# Nanobody replacements against a nuclear transport factor 2 family protein

The target is a nuclear transport factor 2 family protein from Kitasatospora.

Target sequence: MAHQDELSTVRAFVAAANRGDLAGLTAALAPDVRIDMAGAVQHGRDQVLRSFFVPWVVRVSGQYRETGIAHGEDGPTVFYRFETPTGLVEDLAYTYRVRAGAVVEIVGRFA

Starting nanobody, numbered sequentially along the chain: QVQLVESGGGLVQSGDSLRLSCTASGRDFLFYNVGWYRQAPGKRRELVADILRYGSINYADSVKGRFTISRDNTKDTVYLQMNSLKPEDTAVYYCNANRRRRGLDYWGKGTQVTVSS

All structures and binding outcomes here are computed predictions rather than measurements.

## CDR2 and the loops on either side

Q: How does S56L/R102K/G103N compare with the starting nanobody?

A: It is superior by the score and becomes the parent. In CDR2, S56 only grazes target A40, whereas the larger L56 rests against target G39 and A40. In CDR3, K102 keeps the hydrogen bond to the target's V89 backbone but gives up the salt bridge to D91. Position 103 makes no lasting contact either way, and binder Y54 loses target A38. Leucine covering two small residues may outweigh these losses, though no replacement is tested alone.

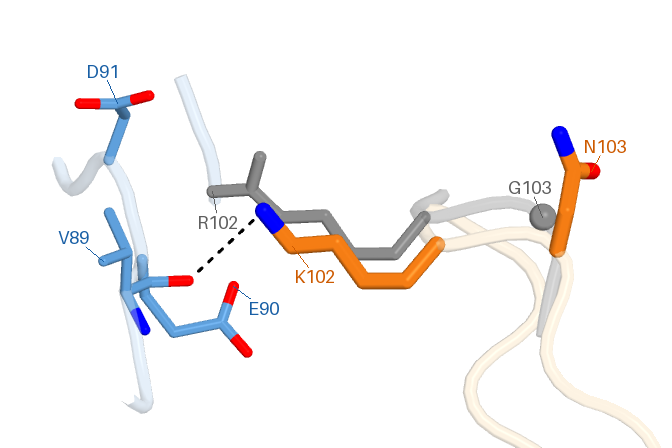
R102K/G103N near target V89, E90 and D91, with old side chains in gray, new ones in orange and target residues in blue. Dashes in these pictures mark polar contacts in a single prediction; the text counts only contacts that most of the models share.

Q: What does R27H/L30Y/L56N do to this parent?

A: The mutant is far inferior by the score, so the parent stays. No reliable pose emerges. In the parent's CDR1, R27 brushes target T86 and L30 lies against target W56. Enlarging that leucine while putting a polar amide beside target G39 and A40 may disturb two nonpolar contacts at once.

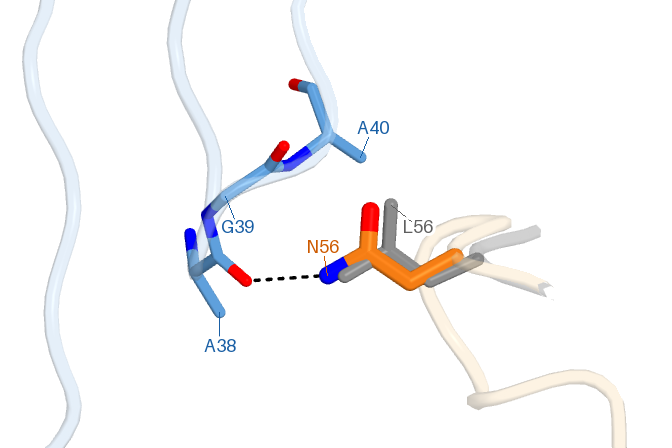
L56N beside target A38, G39 and A40.

Q: How does R53K/K102S fare?

A: By the score it is far inferior, and its placement is uncertain. The parent's R53, in CDR2, lies along target W56 and F110 and forms a salt bridge with E90. Lysine keeps the charge but lacks arginine's flat end, which may suit those aromatic rings. Serine at 102 may also be too short to reach the target's V89 backbone.

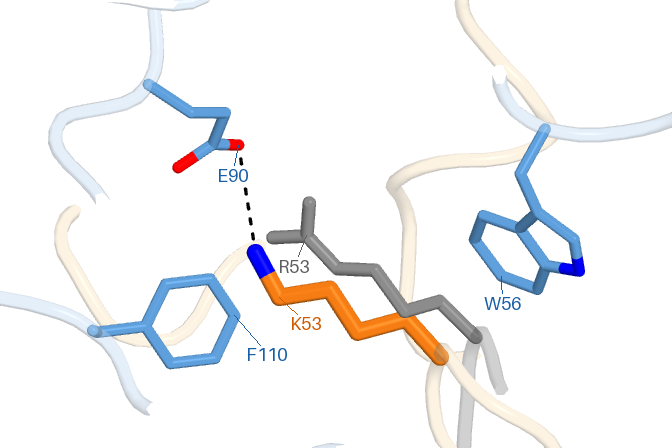
R53K among target W56, E90 and F110.

Q: What happens with D28G/L30N/R53K?

A: This mutant is far inferior by the score, with no dependable structure. The parent's D28, in CDR1, hydrogen-bonds to target T86 and touches L88. Glycine removes that side chain, and asparagine at 30 offers target W56 a polar partner in place of leucine. R53K again comes with other replacements, so its own cost is unknown.

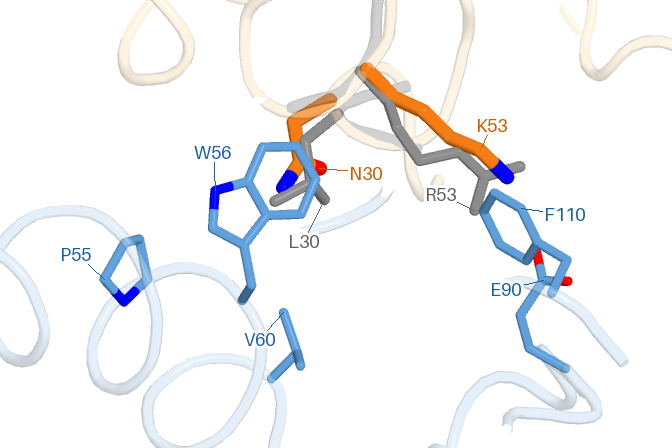
R53K/L30N laid onto the parent's pose, near target P55, W56, V60, E90 and F110.

Q: Where does D28K/R53I/L56R stand against the parent?

A: It is inferior by the score. K28 touches target T86 without the hydrogen bond, I53 keeps target F110 but loses W56 and E90, and R56 only skims target G39. The pose shifts, taking binder F31 away from target W56 and V60 toward E90 and F110. The two lost polar links may help to orient the parent, since hydrogen bonds depend on direction.

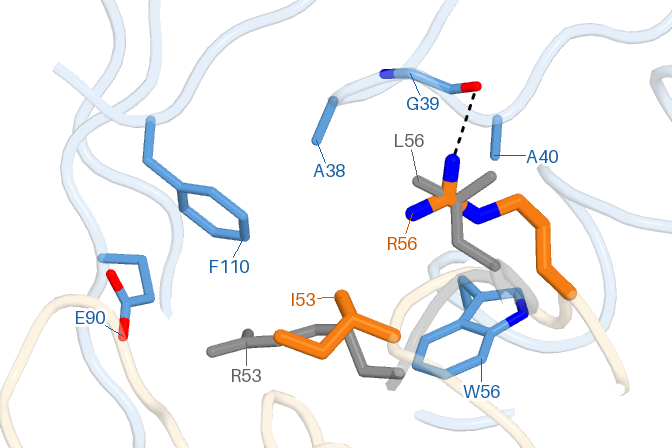
R53I/L56R with target G39, A40, W56, E90 and F110.

Q: What is the effect of L56V/R99S?

A: The result is far inferior by the score and cannot be placed with confidence. In the parent's CDR3, R99 lies against target L88 and pairs with E90. Serine has neither the length nor the charge for that double role, which is a plausible cause. The shorter valine at 56 could also cover less of target G39 and A40.

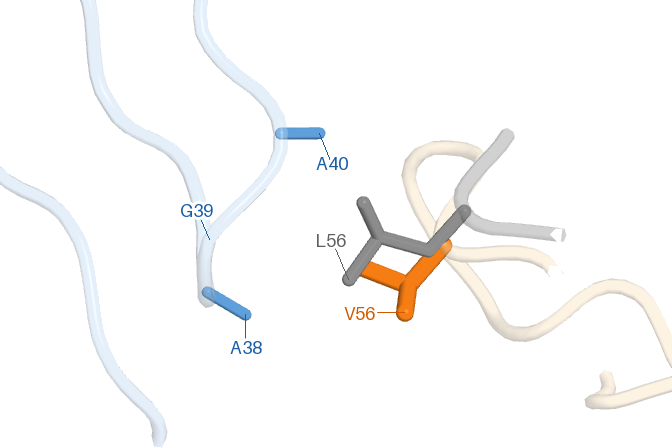
L56V next to target A38, G39 and A40.

## Around target W56

Q: How does the design respond to F31S/Y54R?

A: It becomes far inferior by the score, and no convincing pose is found. In the parent, F31 of CDR1 meets target W56, V60 and L88, while Y54 of CDR2 meets target M37, F52 and W56. A small hydroxyl and a charged chain are probably poor substitutes for two rings on this hydrophobic surface.

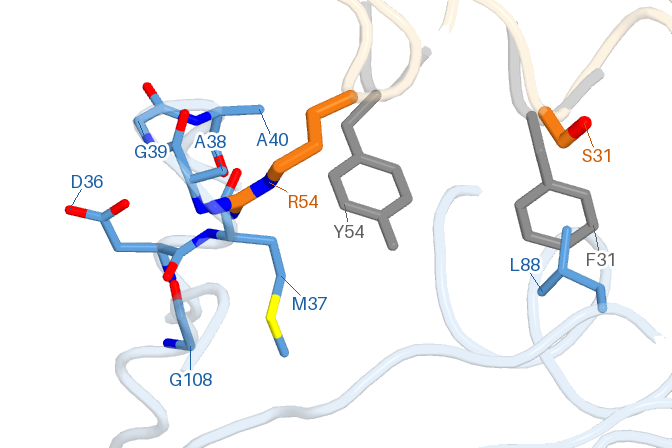
Y54R/F31S laid onto the parent's pose, near target D36, M37, A38 and L88.

Q: What comes of R53M/L56G/R100K?

A: The mutant is far inferior by the score. M53 still contacts target W56 and F110 but has no polar link to E90. G56 leaves target G39 and scarcely reaches A40, while position 100 in CDR3 has no stable contact before or after. Packing at 53 may be insufficient without a bond to the glutamate, although losing L56 could matter as much.

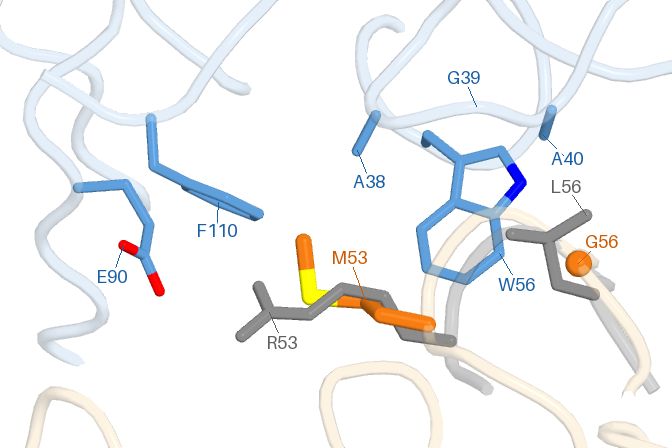
R53M/L56G with target G39, A40, W56, E90 and F110.

Q: How does R27K/D28G/F31I, entirely within CDR1, compare?

A: By the score it is far inferior, and its contacts cannot be assigned. R27 has little contact to lose, but glycine removes the side chain that engages target T86 and L88. Isoleucine at 31 remains hydrophobic, yet its compact, branched shape may not span target W56, V60 and L88 as a ring does.

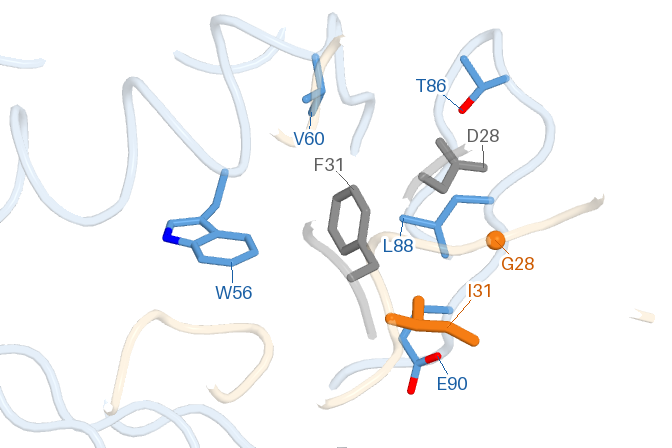
F31I/D28G near target W56, V60, T86, L88 and E90.

Q: What does F31Y/Y54S/K102R give?

A: It gives a mutant far inferior by the score, without a trustworthy pose. Arginine at 102 is compatible with the starting interface, so suspicion falls on the aromatic positions. Serine removes the ring that covers target M37, F52 and W56, and tyrosine at 31 adds a hydroxyl that may find no partner near target V60 and L88.

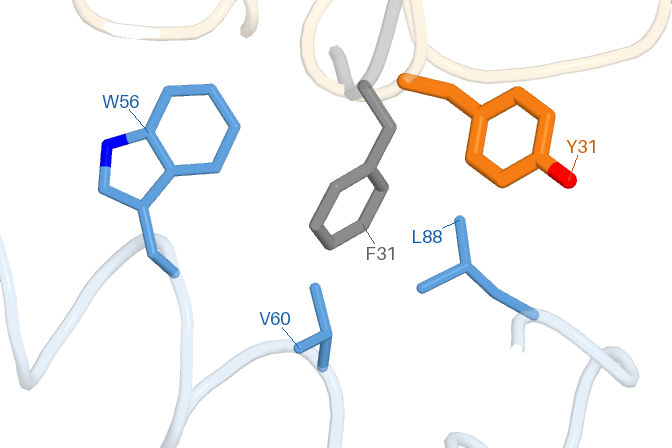
F31Y laid onto the parent's pose, beside target W56, V60 and L88.

Q: How does L30Y/L56R turn out?

A: It proves far inferior by the score. Y30 keeps leucine's contact with target W56 and adds V60, while R56 retains target G39 but loses A40. These modest changes do not explain so large a drop. They do show that a mutant can gain a contact and still fare worse.

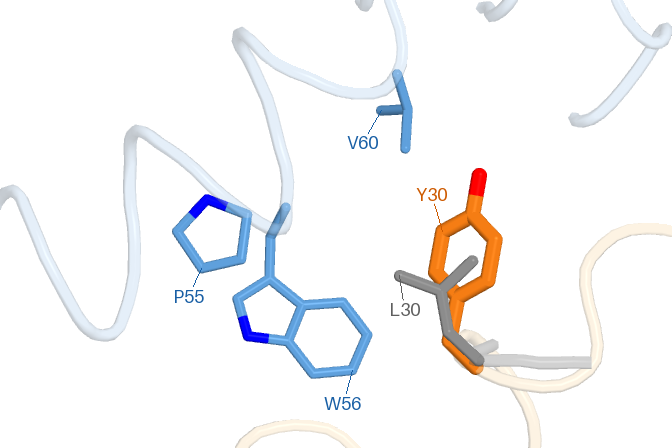
L30Y beside target P55, W56 and V60.

## CDR2 and target M37, E90 and F110

Q: What follows from D28H/R53L/Y54M?

A: This combination is far inferior by the score. H28 keeps target L88 but loses the hydrogen bond to T86. L53 contacts target M37 and W56, leaving E90 and F110, and M54 trades target W56 for I35 and A40. The nanobody shifts, and its F31 comes off target V60 and L88. As with the R53I mutant, the pose moves when the polar links at both 28 and 53 disappear, suggesting that they help hold it in place.

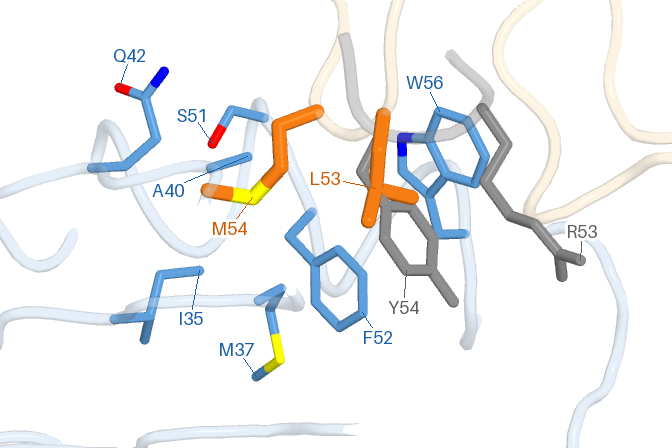
Y54M/R53L among target I35, M37, A40, F52 and W56.

Q: How does R53Q/N103G fare?

A: The mutant is superior by the score and becomes the new parent. Q53 preserves the contacts with target W56 and F110 and exchanges the E90 salt bridge for a hydrogen bond. Binder Y54 now also reaches target F110. Position 103 returns to glycine and still has no steady contact, so Q53 is the likelier cause, though an effect on the CDR3 loop is possible. A flat, hydrogen-donating group appears to serve at 53 even without a charge.

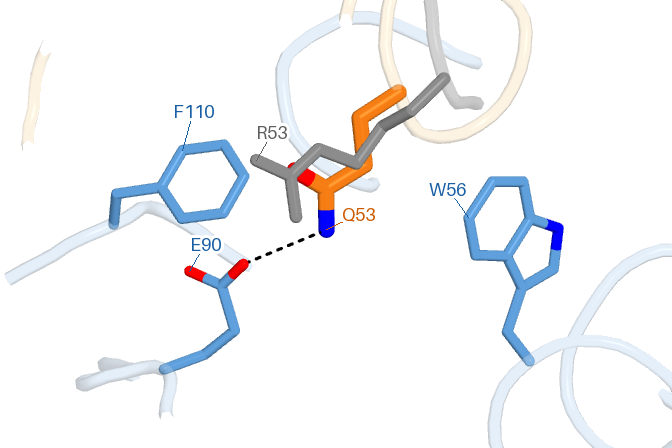
R53Q among target W56, E90 and F110.

Q: What does F31I/Y54K do to the Q53 parent?

A: It leaves the design far inferior by the score, with its pose unresolved. This parent's F31 contacts target W56, V60, F82 and L88, and its Y54 contacts target M37, F52, W56 and F110. Removing both rings probably leaves much of that patch uncovered, and lysine's charge would be costly to bury there.

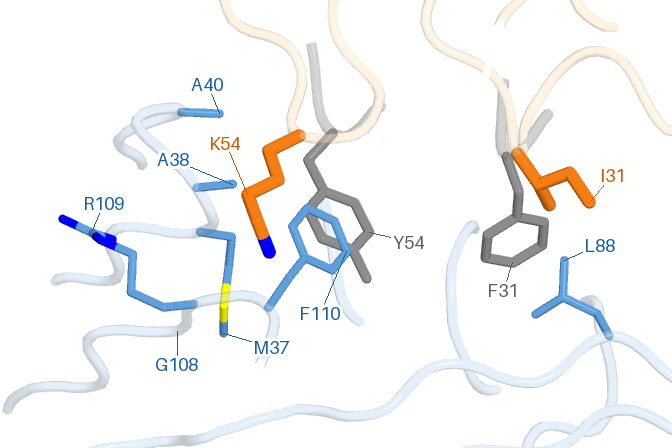
Y54K/F31I laid onto the parent's pose, near target M37, A38, L88 and F110.

Q: Where does F31Y/Q53E/L56G stand?

A: By the score it is far inferior, and no clear binding mode appears. Glutamate resembles glutamine in shape but would face target E90 with a like charge and no hydrogen to donate. Repulsion is a reasonable inference, although the hydroxyl added at 31 and the removal of leucine beside target G39 may contribute.

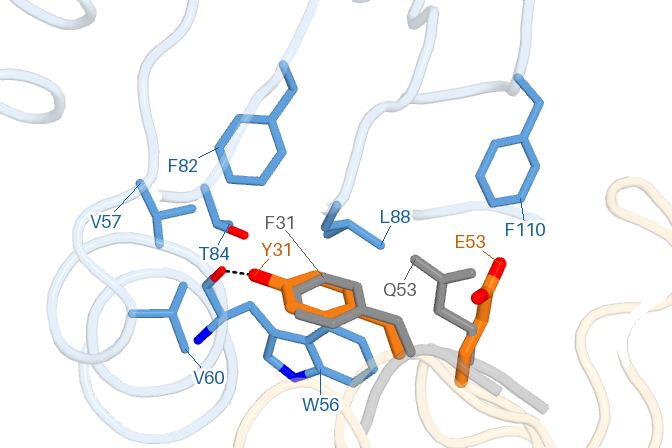
F31Y/Q53E with target W56, V60, F82, L88 and F110.

## The edges of the interface

Q: What is the outcome of L30S/G55Y?

A: The pair is far inferior by the score and yields no reliable complex. Serine shortens the side chain that leans on target W56. The parent's G55, in CDR2, only just meets target A40, and tyrosine there may crowd the surface or strain a turn that relies on glycine's flexibility.

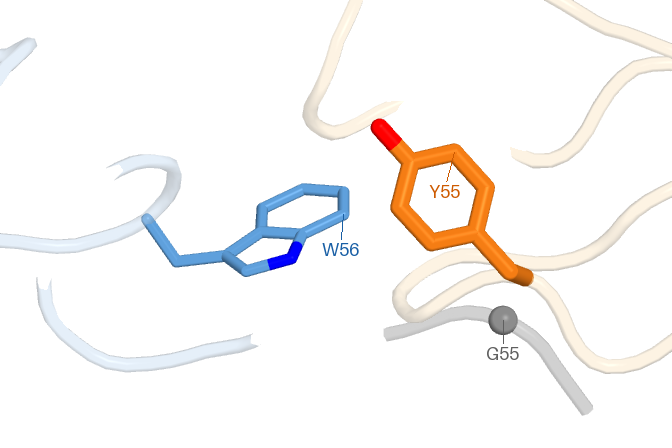
G55Y shown with target W56.

Q: How does D28E/R101G compare with the parent?

A: It is far inferior by the score, and the parent is retained. E28 still hydrogen-bonds to target T86 but now lies against that residue instead of L88. In CDR3, G101 gives up arginine's contact with target F110, which binder R100 takes over. The contacts alone hardly account for the size of the drop, though glycine may loosen the loop.

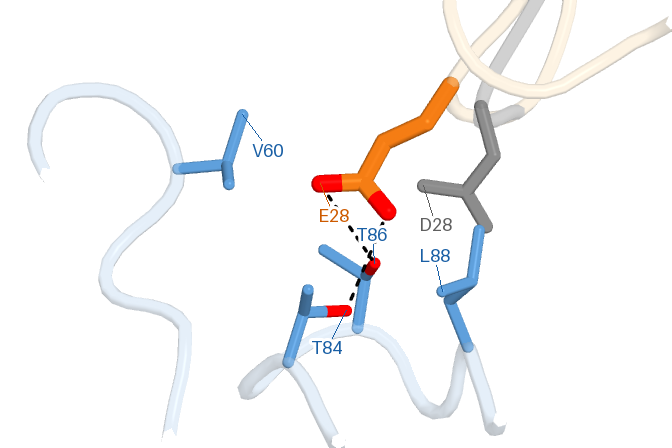
D28E near target V60, T84, T86 and L88.

## The whole interface

The best design carries R53Q/S56L/R102K. It is far superior to the starting nanobody by the score, and its interface is predicted with confidence.

Final sequence: QVQLVESGGGLVQSGDSLRLSCTASGRDFLFYNVGWYRQAPGKRRELVADILQYGLINYADSVKGRFTISRDNTKDTVYLQMNSLKPEDTAVYYCNANRRRKGLDYWGKGTQVTVSS

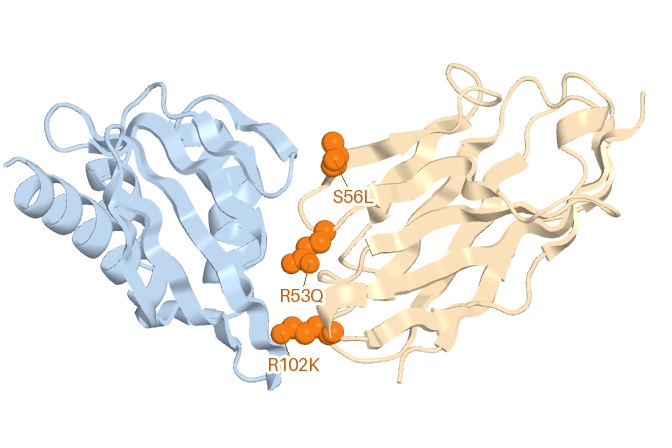
The final complex, with the target in pale blue, the binder in pale orange and side chains that differ from the start as orange spheres.

The predictions favor a binder that surrounds target W56 with hydrophobic side chains: L30 against the tryptophan, F31 reaching target V60, F82 and L88, and Y54 reaching target M37, F52 and F110. At binder position 53 they favor glutamine, which fits against the target's rings while hydrogen-bonding to E90, with arginine also workable. Leucine is preferred at binder position 56, beside target G39.

Around this core, the favored design keeps R27 and D28 bonded to target T86, R99 paired with target E90, R101 against target F110, and K102 bonded to the target's V89 backbone.

Because the replacements come in groups, their individual costs remain inferences. The predictions nonetheless weigh against replacing the binder's F31 or Y54, placing a nonpolar residue, lysine or glutamate at 53, altering D28 or L30, adding bulk at 55, and shortening R99 or R101.